A glutamate on a short loop between two helices marked this site on the target, dynein light chain from Opisthokonta. The binder was a nanobody, numbered sequentially rather than by an antibody scheme. All structures and binding effects described here were computed, and none was measured.

Target sequence: MADEKSTPTQATIKSADMADEMQKVAIQTAIDALEKHEIEKDIAAYIKRDFDKRYGPTWHVVVGKSFGSFCTHESGHFVYFYLGSIAILLFKAG

Starting binder: QVQLQESGGGLVQPGGSLRLSCAASGFTISTYNMYWVRQAPEKGLEWVSTILHLANLTYYADSVKGRFTVSRDNAKNTLYLQMNSLKPEDAAQYYCAKRLSPSSESPILYRGQGTQVTVSS

Predicted starting complex, target first:
């Protein structure tokens, strides 16, 4: 489809405990997921599977327009960000 | 039955404008990512624009950025492509499209019959 550089268009980091390079991967992986899938749970699954493969298990992902969350995560392995009107919570625990 | 019906094409002078419409039936347009693609004679399909439904983000091919705008009216179940500053290179059959299934990783797109845009000097 579209070939875009890995520039985070309309990405807004709300909270992060994660290396900058890993945050860039998270944003790009989420953009790829949004382009390939139409349902929040499938987008979450895509991102989780990609991160489990890249960085080892166990990652957890929540995708939605509005949600509260509270989670304990491994140090350096948490990011919460928006792409346009959709929020993505991604963290490693377990 | 899923249907996509494009309209609004026609003959326009270089520098002119057209607004294409894509009326959808058999599915809810706001639950799918939607695409505009085009095909000039003896060429393959060229991607023009995407609207991501969950994020409400739009993307454009470099050749049309700044001139074309994709939008949708969910109440009318209709996708639009506003085309400004048209060039001869934009002449093509224009199609709106969606993936066959909302959870498919398949690259196969379902598209309508298209509407012809002709740009003549």
């Amino acid at each position: 489809m579209a070939d875009e550089k890995s520039t985070p268009t309309q990405a807004t980091i709300k909270s992060a405990d994660m290396a900058d390079e890993m945050q860039k991967v998270a944003i790009q992986t989420a953009i790829d997921a949004l382009e390939k899938h139409e349902i929040e749970k499938d987008i979450a699954a895509y991102i989780k599977r990609d991160f489990d493969k890249r960085y080892g298990p166990t990652w957890h992902v929540v995708v939605g327009k509005s949600f509260g969350s509270f989670c304990t995560h491994e140090s350096g392995h948490f990011v919460y960000f928006y792409l346009g009107s959709i929020a993505i919570l991604l963290f490693k625990a377990g | 039955q899923v249907q996509l019906q494009e309209s609004g094409g026609g003959l326009v002078q270089p520098g002119g404008s057209l607004r294409l419409s894509c009326a959808a039936s058999g599915f809810t347009i706001s639950t799918y990512n939607m695409y505009w693609v085009r095909q000039a004679p003896e060429k393959g399909l060229e991607w023009v624009s995407t609207i991501l439904h969950l994020a409400n983000l739009t993307y454009y091919a470099d050749s049309v950025k700044g001139r074309f705008t994709v939008s949708r009216d969910n109440a009318k179940n209709t996708l639009y492509l506003q085309m400004n500053s048209l060039k001869p290179e934009d002449a093509a059959q224009y199609y709106c499209a969606k993936r066959l299934s909302p959870s498919s990783e398949s690259p196969i797109l379902y598209r309508g019959q298209g509407t012809q845009v002709t740009v003549s000097s």

That glutamate, target Glu38, lay against binder Asn33 in CDR1 and His53 in CDR2. Binder Leu52 rested on the helix carrying target Leu34 and Glu35, while the backbone of binder Leu54 and Ala55 hydrogen-bonded to Ser85 in another target loop.

## Trial 1: binder position 102

The predicted effect of changing proline 102 to arginine in CDR3 was stronger binding. The proline had only grazed target His37, whereas the arginine lay along target Glu38 and Ile39, and binder His53 gained a hydrogen bond to Glu38. A long, positive side chain plausibly suited this acidic loop. The variant became the current lead.

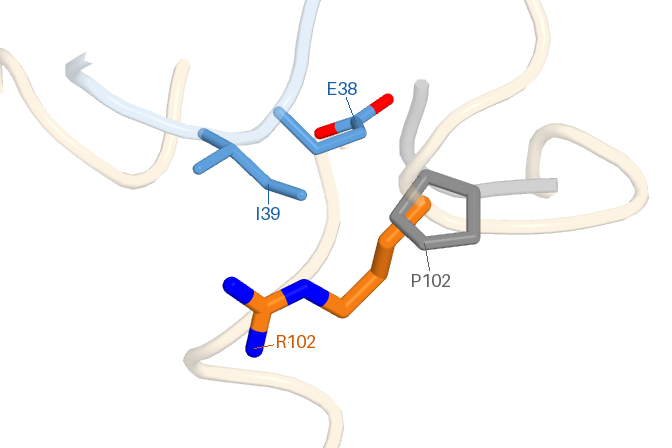
Proline 102 to arginine, with the old side chain in gray, the new one in orange, and target Glu38 and Ile39 in blue. These views use one predicted model apiece and draw its polar contacts as dashes; only those that persist from model to model count as bonds in the text.

## Trial 2: binder positions 55 and 102

Once alanine 55 to serine and arginine 102 to proline were introduced, the modelled interaction weakened sharply. No reliable pose emerged, so the new contacts were unknown. The pair removed the arginine that had covered target Glu38 and Ile39, and added a hydroxyl where the CDR2 backbone had met target Ser85. Neither edit was kept.

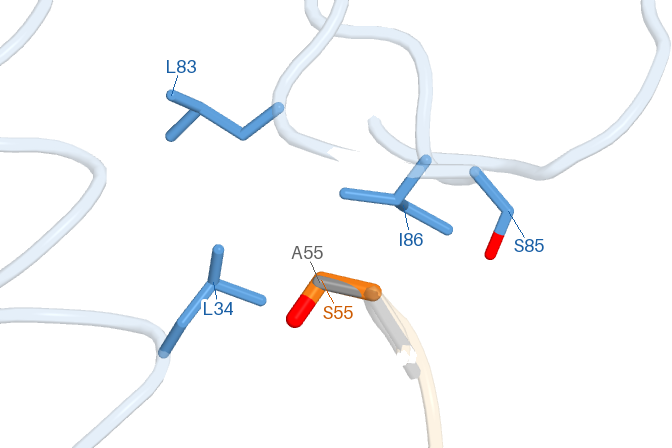
Alanine 55 to serine, with target Leu34, Leu83, Ser85 and Ile86.

## Trial 3: binder positions 33 and 59

When asparagine 33 to lysine and tyrosine 59 to histidine went into the binder, predicted affinity fell steeply. The binder could not be placed with confidence. Its Asn33 had hydrogen-bonded to the backbone of target Leu34, a fit that a longer lysine might not reproduce, while its Tyr59 had only brushed target Ile31. Their effects could not be separated, and both edits were dropped.

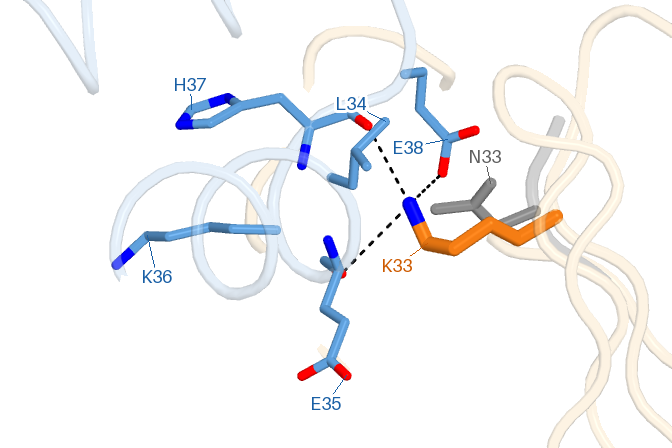
Asparagine 33 to lysine, with the target stretch from Leu34 to Glu38.

## Trial 4: binder positions 52 and 55

The variant with leucine 52 to histidine and alanine 55 to valine was expected to bind far less tightly than the current lead. Its pose was uncertain. A polar ring may have been a poor substitute for leucine against target Leu34 and Glu35, or valine may have disturbed the backbone bonding to target Ser85. The pair was set aside.

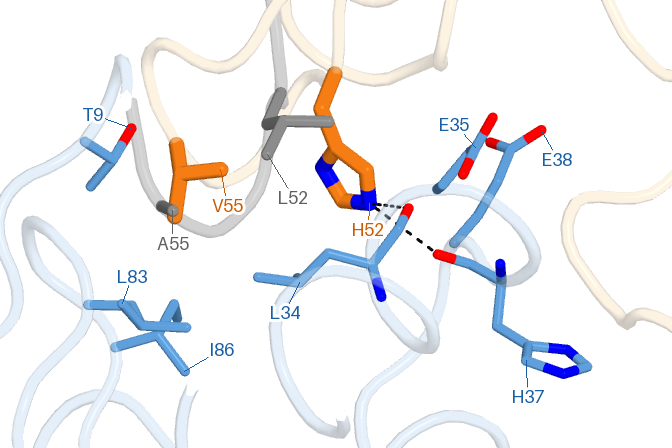
Leucine 52 to histidine and alanine 55 to valine, with target Leu34, Glu35, Leu83 and Ile86.

## Trial 5: binder positions 33 and 59

The computed effect of asparagine 33 to serine with tyrosine 59 to isoleucine was much weaker binding. Serine hydrogen-bonded to target Glu38 but lacked the asparagine's bond to the target Leu34 backbone, perhaps because it was too short. Isoleucine gained contact with target Glu35, while binder His53 and Leu54 lost their packing against target Glu38 and Leu34, respectively. The current lead stood.

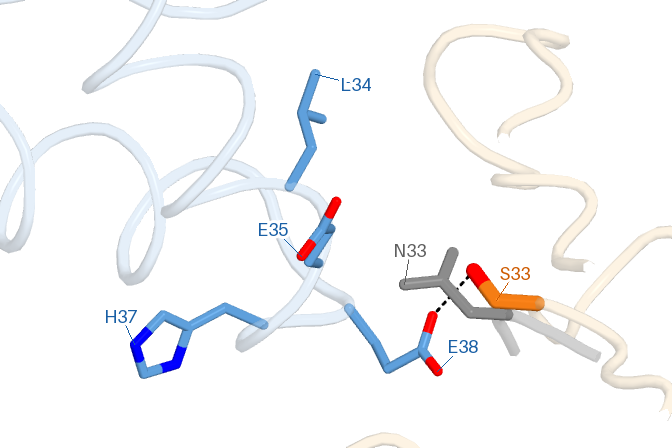
Asparagine 33 to serine, with target Leu34, Glu35, His37 and Glu38.

## Trial 6: binder positions 32 and 33

Once tyrosine 32 to asparagine and asparagine 33 to lysine entered CDR1, the predicted interaction weakened greatly. The tyrosine had made only slight contact with target Glu38, and the variant had no dependable pose. Every replacement of binder Asn33 had fared badly, suggesting that its compact amide mattered, although it was never edited alone. Both edits were discarded.

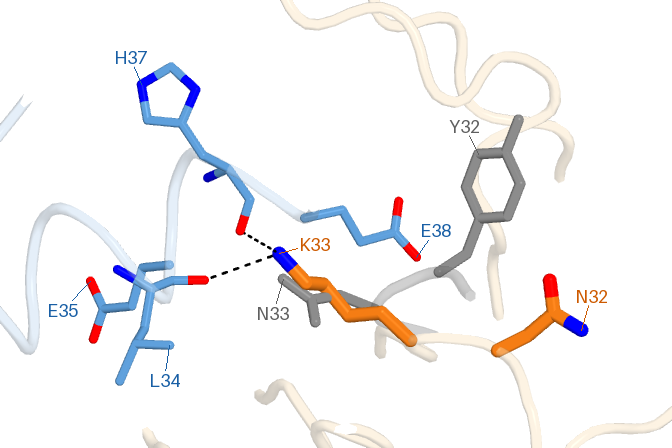
Tyrosine 32 to asparagine and asparagine 33 to lysine, with target Leu34, Glu35, His37 and Glu38.

## Trial 7: binder positions 31 and 59

When threonine 31 to aspartate and tyrosine 59 to glutamine were put in, predicted affinity rose. Position 31 in CDR1 only skimmed target Glu38, before and after. In CDR2, the tyrosine's glancing contact with target Ile31 gave way to a glutamine that lay against target Glu35 and hydrogen-bonded to it, as a flexible amide donor can. Both edits joined the current lead, their shares unresolved by this trial.

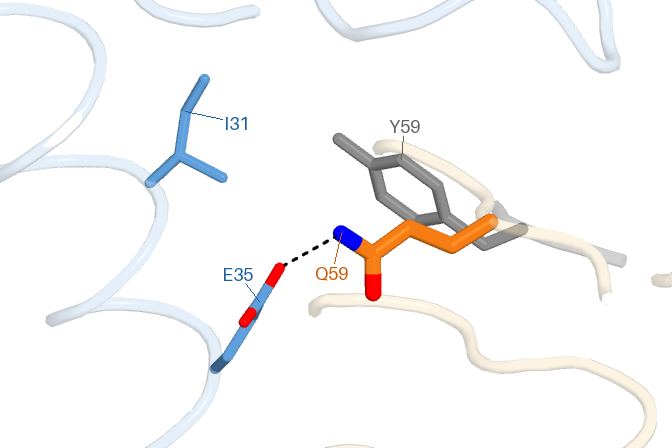
Tyrosine 59 to glutamine, with target Ile31 and Glu35.

## Trial 8: binder positions 99 and 104

The CDR3 variant with arginine 99 to leucine and serine 104 to arginine was predicted to bind much less tightly than the current lead. Binder Arg99 had formed a salt bridge with target Glu38, bonded to the Glu35 backbone and leaned on Lys36. Leucine kept none of this, and position 104 made no lasting contact with either side chain. Positive charge apparently helped only where it could reach a partner. Neither edit was retained.

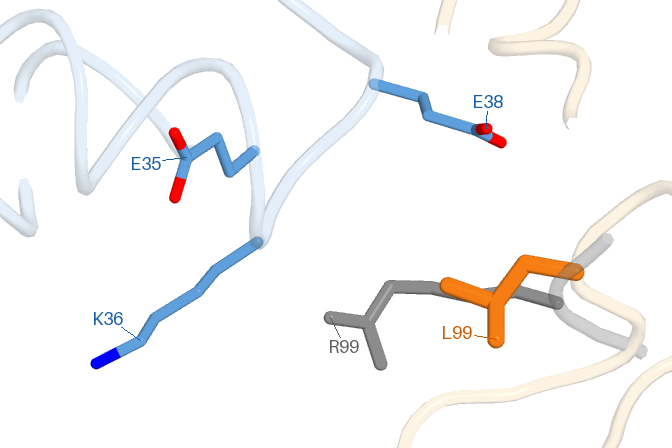
Arginine 99 to leucine, with target Glu35, Lys36 and Glu38.

## Trial 9: binder positions 54 and 56

The expected effect of leucine 54 to glutamate with asparagine 56 to glutamate was far weaker binding. The leucine had nestled among target Leu34, Ile39 and Glu40, and the asparagine had hydrogen-bonded to target Ser85. No trustworthy pose remained, but added carboxylates probably suited this partly greasy, partly acidic surface poorly. The current lead was unchanged.

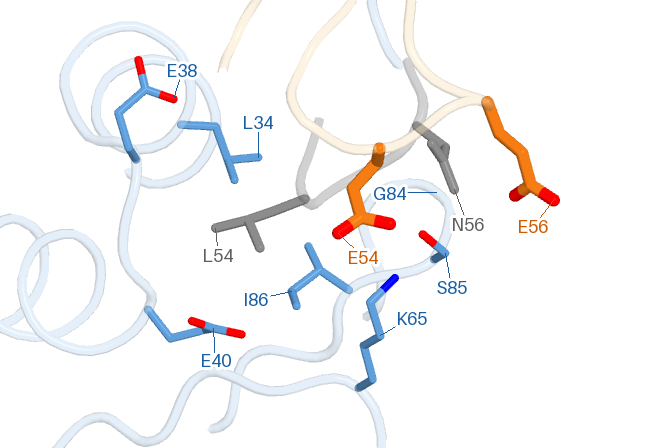
Leucine 54 to glutamate and asparagine 56 to glutamate, laid onto the earlier design's pose, with target Leu34, Glu40, Lys65 and Ser85.

## Trial 10: binder positions 100 and 103

Once leucine 100 to proline and serine 103 to arginine were introduced into CDR3, the modelled interaction strengthened. Neither old residue had steadily touched the target, and nor did the proline. The arginine reached target Ile39 and formed a salt bridge with Asp42, which seemingly outweighed the like charge of nearby target Lys41. Binder Arg102 also gained a bond to the target Glu38 backbone, while binder Leu54 slipped off target Leu34. Both edits were carried forward.

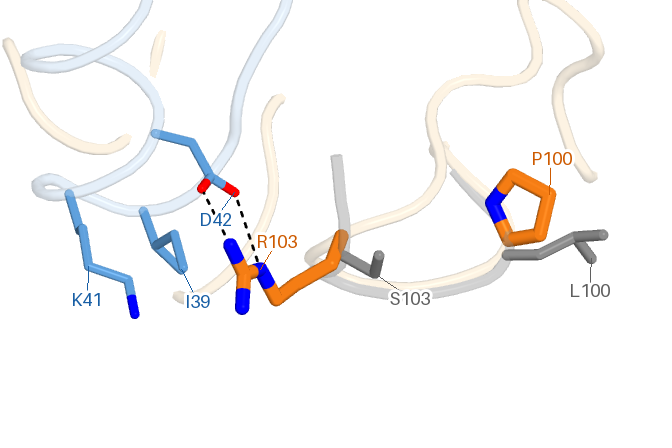
Leucine 100 to proline and serine 103 to arginine, with target Ile39, Lys41 and Asp42.

## Trial 11: binder position 56

When asparagine 56 to valine went into CDR2, computed affinity fell. Both side chains only grazed target Ser85, so the contacts did not explain the loss. A branched valine may have fitted the loop's shape less well. The asparagine stayed.

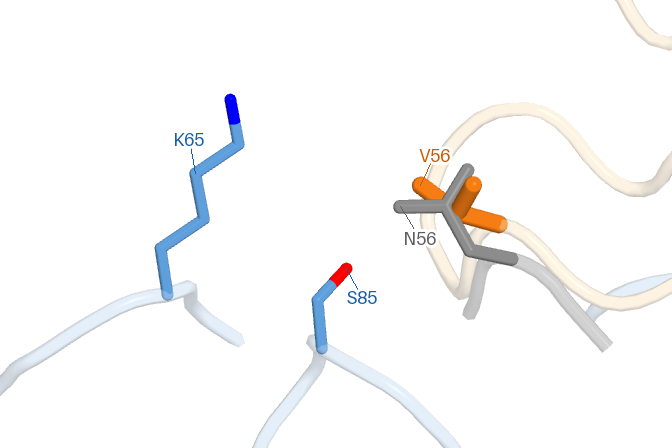
Asparagine 56 to valine, with target Lys65 and Ser85.

## Trial 12: binder position 52

The leucine 52 to tyrosine variant was expected to bind far less tightly than the current lead. Tyrosine still rested on target Leu34 and Glu35 and even added a hydrogen bond to Glu35. However, binder Gln59 and Arg99 lost their bonds to that glutamate, and Arg99 left target Lys36. The larger ring seemed to gain its bond at its neighbours' expense, and leucine was kept.

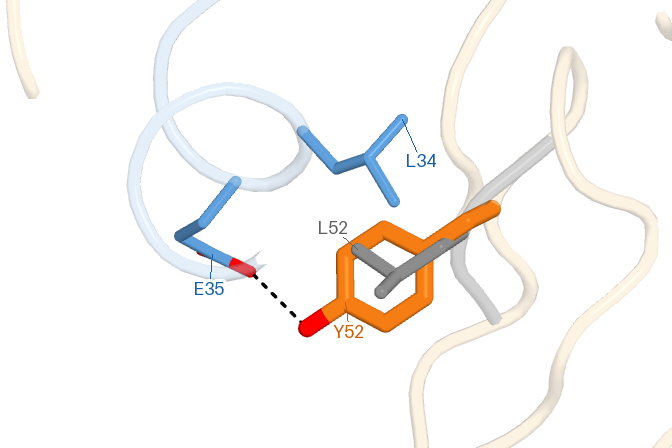
Leucine 52 to tyrosine, with target Leu34 and Glu35.

## Trial 13: binder positions 52 and 103

The predicted effect of leucine 52 to glutamate with arginine 103 to serine was much weaker binding. The complex could not be modelled reliably. One edit put an acid where leucine had touched target Glu35, and the other removed the partner of target Asp42, so both plausibly worsened the charge match. Neither was adopted.

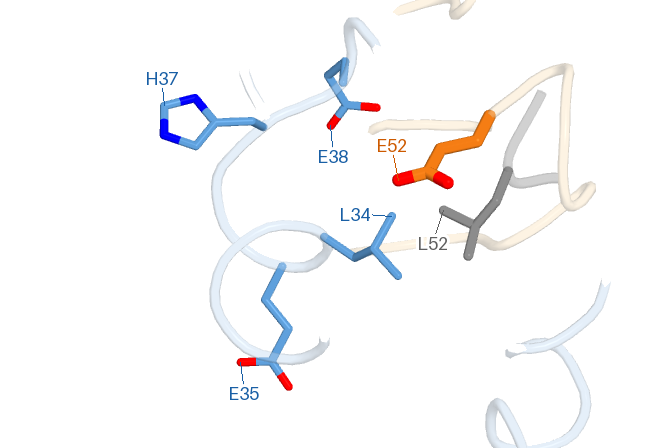
Leucine 52 to glutamate, with target Leu34, Glu35, His37 and Glu38.

## Trial 14: binder positions 54 and 55

Once leucine 54 to glutamate and alanine 55 to leucine were introduced, the computed interaction weakened severely. No convincing pose was found. Both original residues had held target Ser85 through their backbone, and either repulsion near target Glu40 or extra bulk at binder position 55 could have upset that arrangement. The pair was dropped.

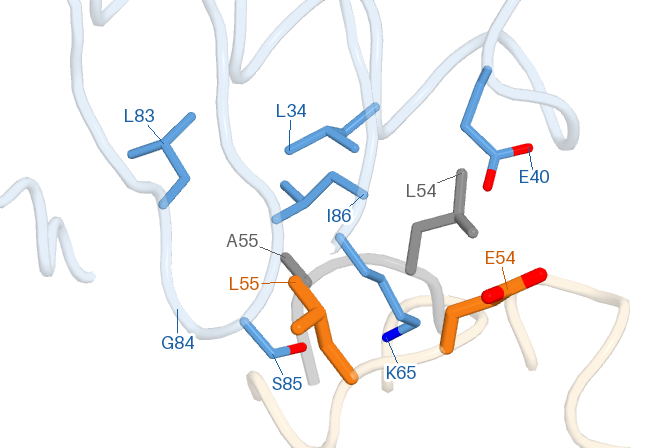
Leucine 54 to glutamate and alanine 55 to leucine, laid onto the earlier design's pose, with target Leu34, Glu40, Ser85 and Ile86.

## Trial 15: binder position 55

When alanine 55 to isoleucine was put in alone, predicted affinity fell. Isoleucine found hydrophobic partners in target Leu34, Leu83 and Ile86, but binder positions 54 and 55 lost their backbone bonds to target Ser85. Binder Leu54 also shifted from target Ile39 and Glu40 to Leu34. The added packing apparently did not repay those losses, so alanine remained.

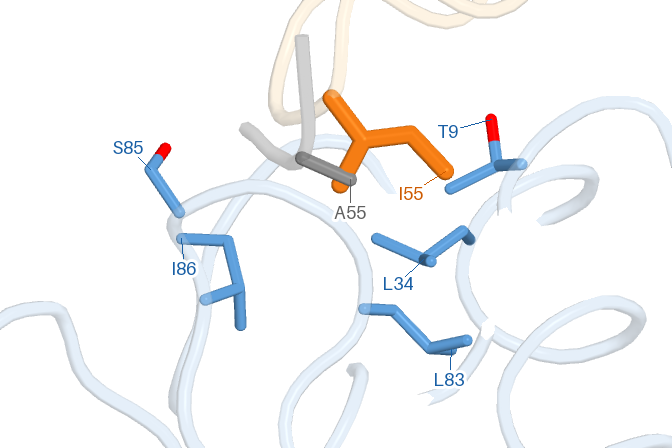
Alanine 55 to isoleucine, with target Leu34, Leu83, Ser85 and Ile86.

## Trial 16: binder positions 59 and 103

The variant with glutamine 59 to tyrosine and arginine 103 to serine was predicted to bind much less tightly than the current lead. Tyrosine settled against target Thr7 instead of bonding to Glu35, and the short, neutral serine gave up target Ile39 and the Asp42 salt bridge. Binder Arg99 also lost its packing against target Glu38. Neither reversal was kept.

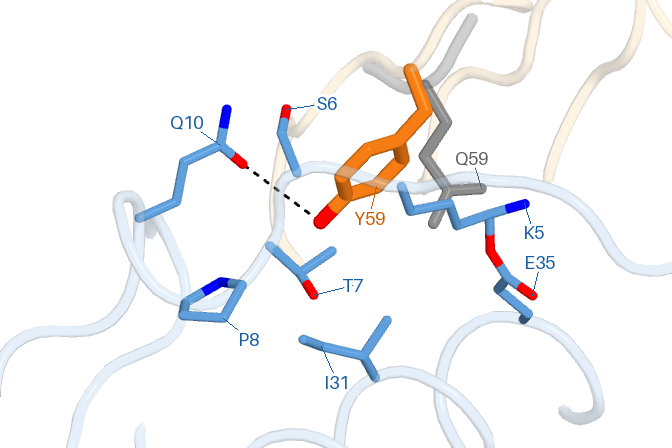
Glutamine 59 to tyrosine, with target Thr7, Ile31 and Glu35.

## Trial 17: binder position 59

The modelled effect of glutamine 59 to tyrosine alone was weaker binding. The ring merely brushed target Pro8, Ile31 and Glu35, and the hydrogen bond to Glu35 was gone. This isolated a benefit of the glutamine, which was retained. The larger loss in trial 16 implied that binder Arg103 made a contribution of its own.

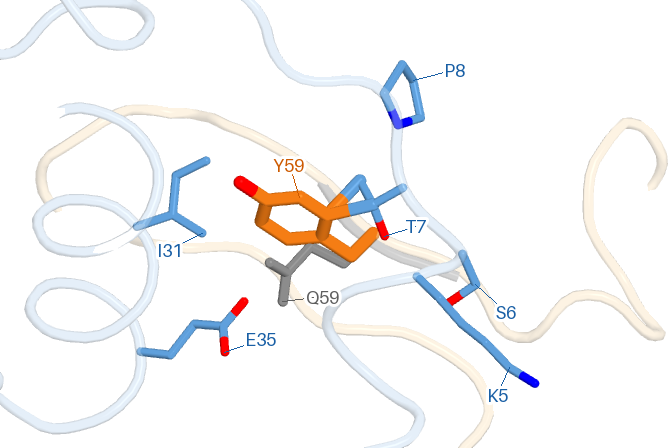
Glutamine 59 to tyrosine, with target Pro8, Ile31 and Glu35.

## The final design

The best design was the one from trial 10, predicted to bind far better than the start and with a confidently modelled interface. It carried threonine 31 to aspartate, tyrosine 59 to glutamine, leucine 100 to proline, proline 102 to arginine and serine 103 to arginine.

Final binder: QVQLQESGGGLVQPGGSLRLSCAASGFTISDYNMYWVRQAPEKGLEWVSTILHLANLTQYADSVKGRFTVSRDNAKNTLYLQMNSLKPEDAAQYYCAKRPSRRSESPILYRGQGTQVTVSS

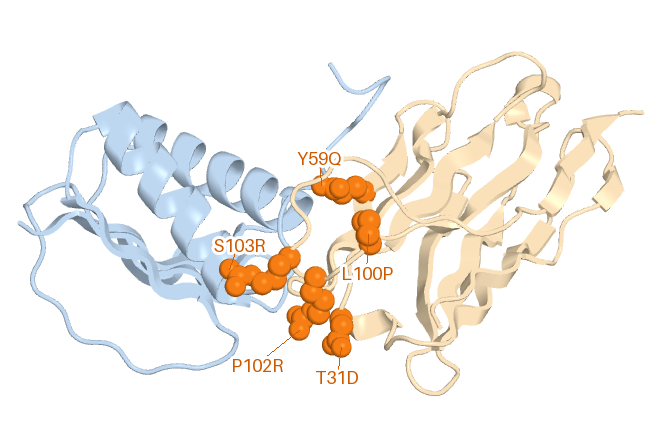
The final complex, with the target in pale blue, the binder in pale orange and the side chains that differ from the start as orange spheres.

## What this target wanted

The predictions favored long, positive side chains along the target's acidic stretch from Glu35 to Asp42, supplied by binder Arg99, Arg102 and Arg103. They also favored amides in the binder, with Gln59 facing target Glu35 and Asn33 facing target Leu34 and Glu38. Support for Asn33 and Arg99 came only from paired edits, and binder Asp31 and Pro100 had no separately demonstrated benefit.

In CDR2, the preferred binder kept leucines at 52 and 54, asparagine at 56, and a small alanine at 55, whose backbone paired with target Ser85. The predictions argued against acids at binder positions 52, 54 and 56, though these were tried only in paired edits, and against extra bulk at 52 or 55, where new contacts came at the cost of established hydrogen bonds.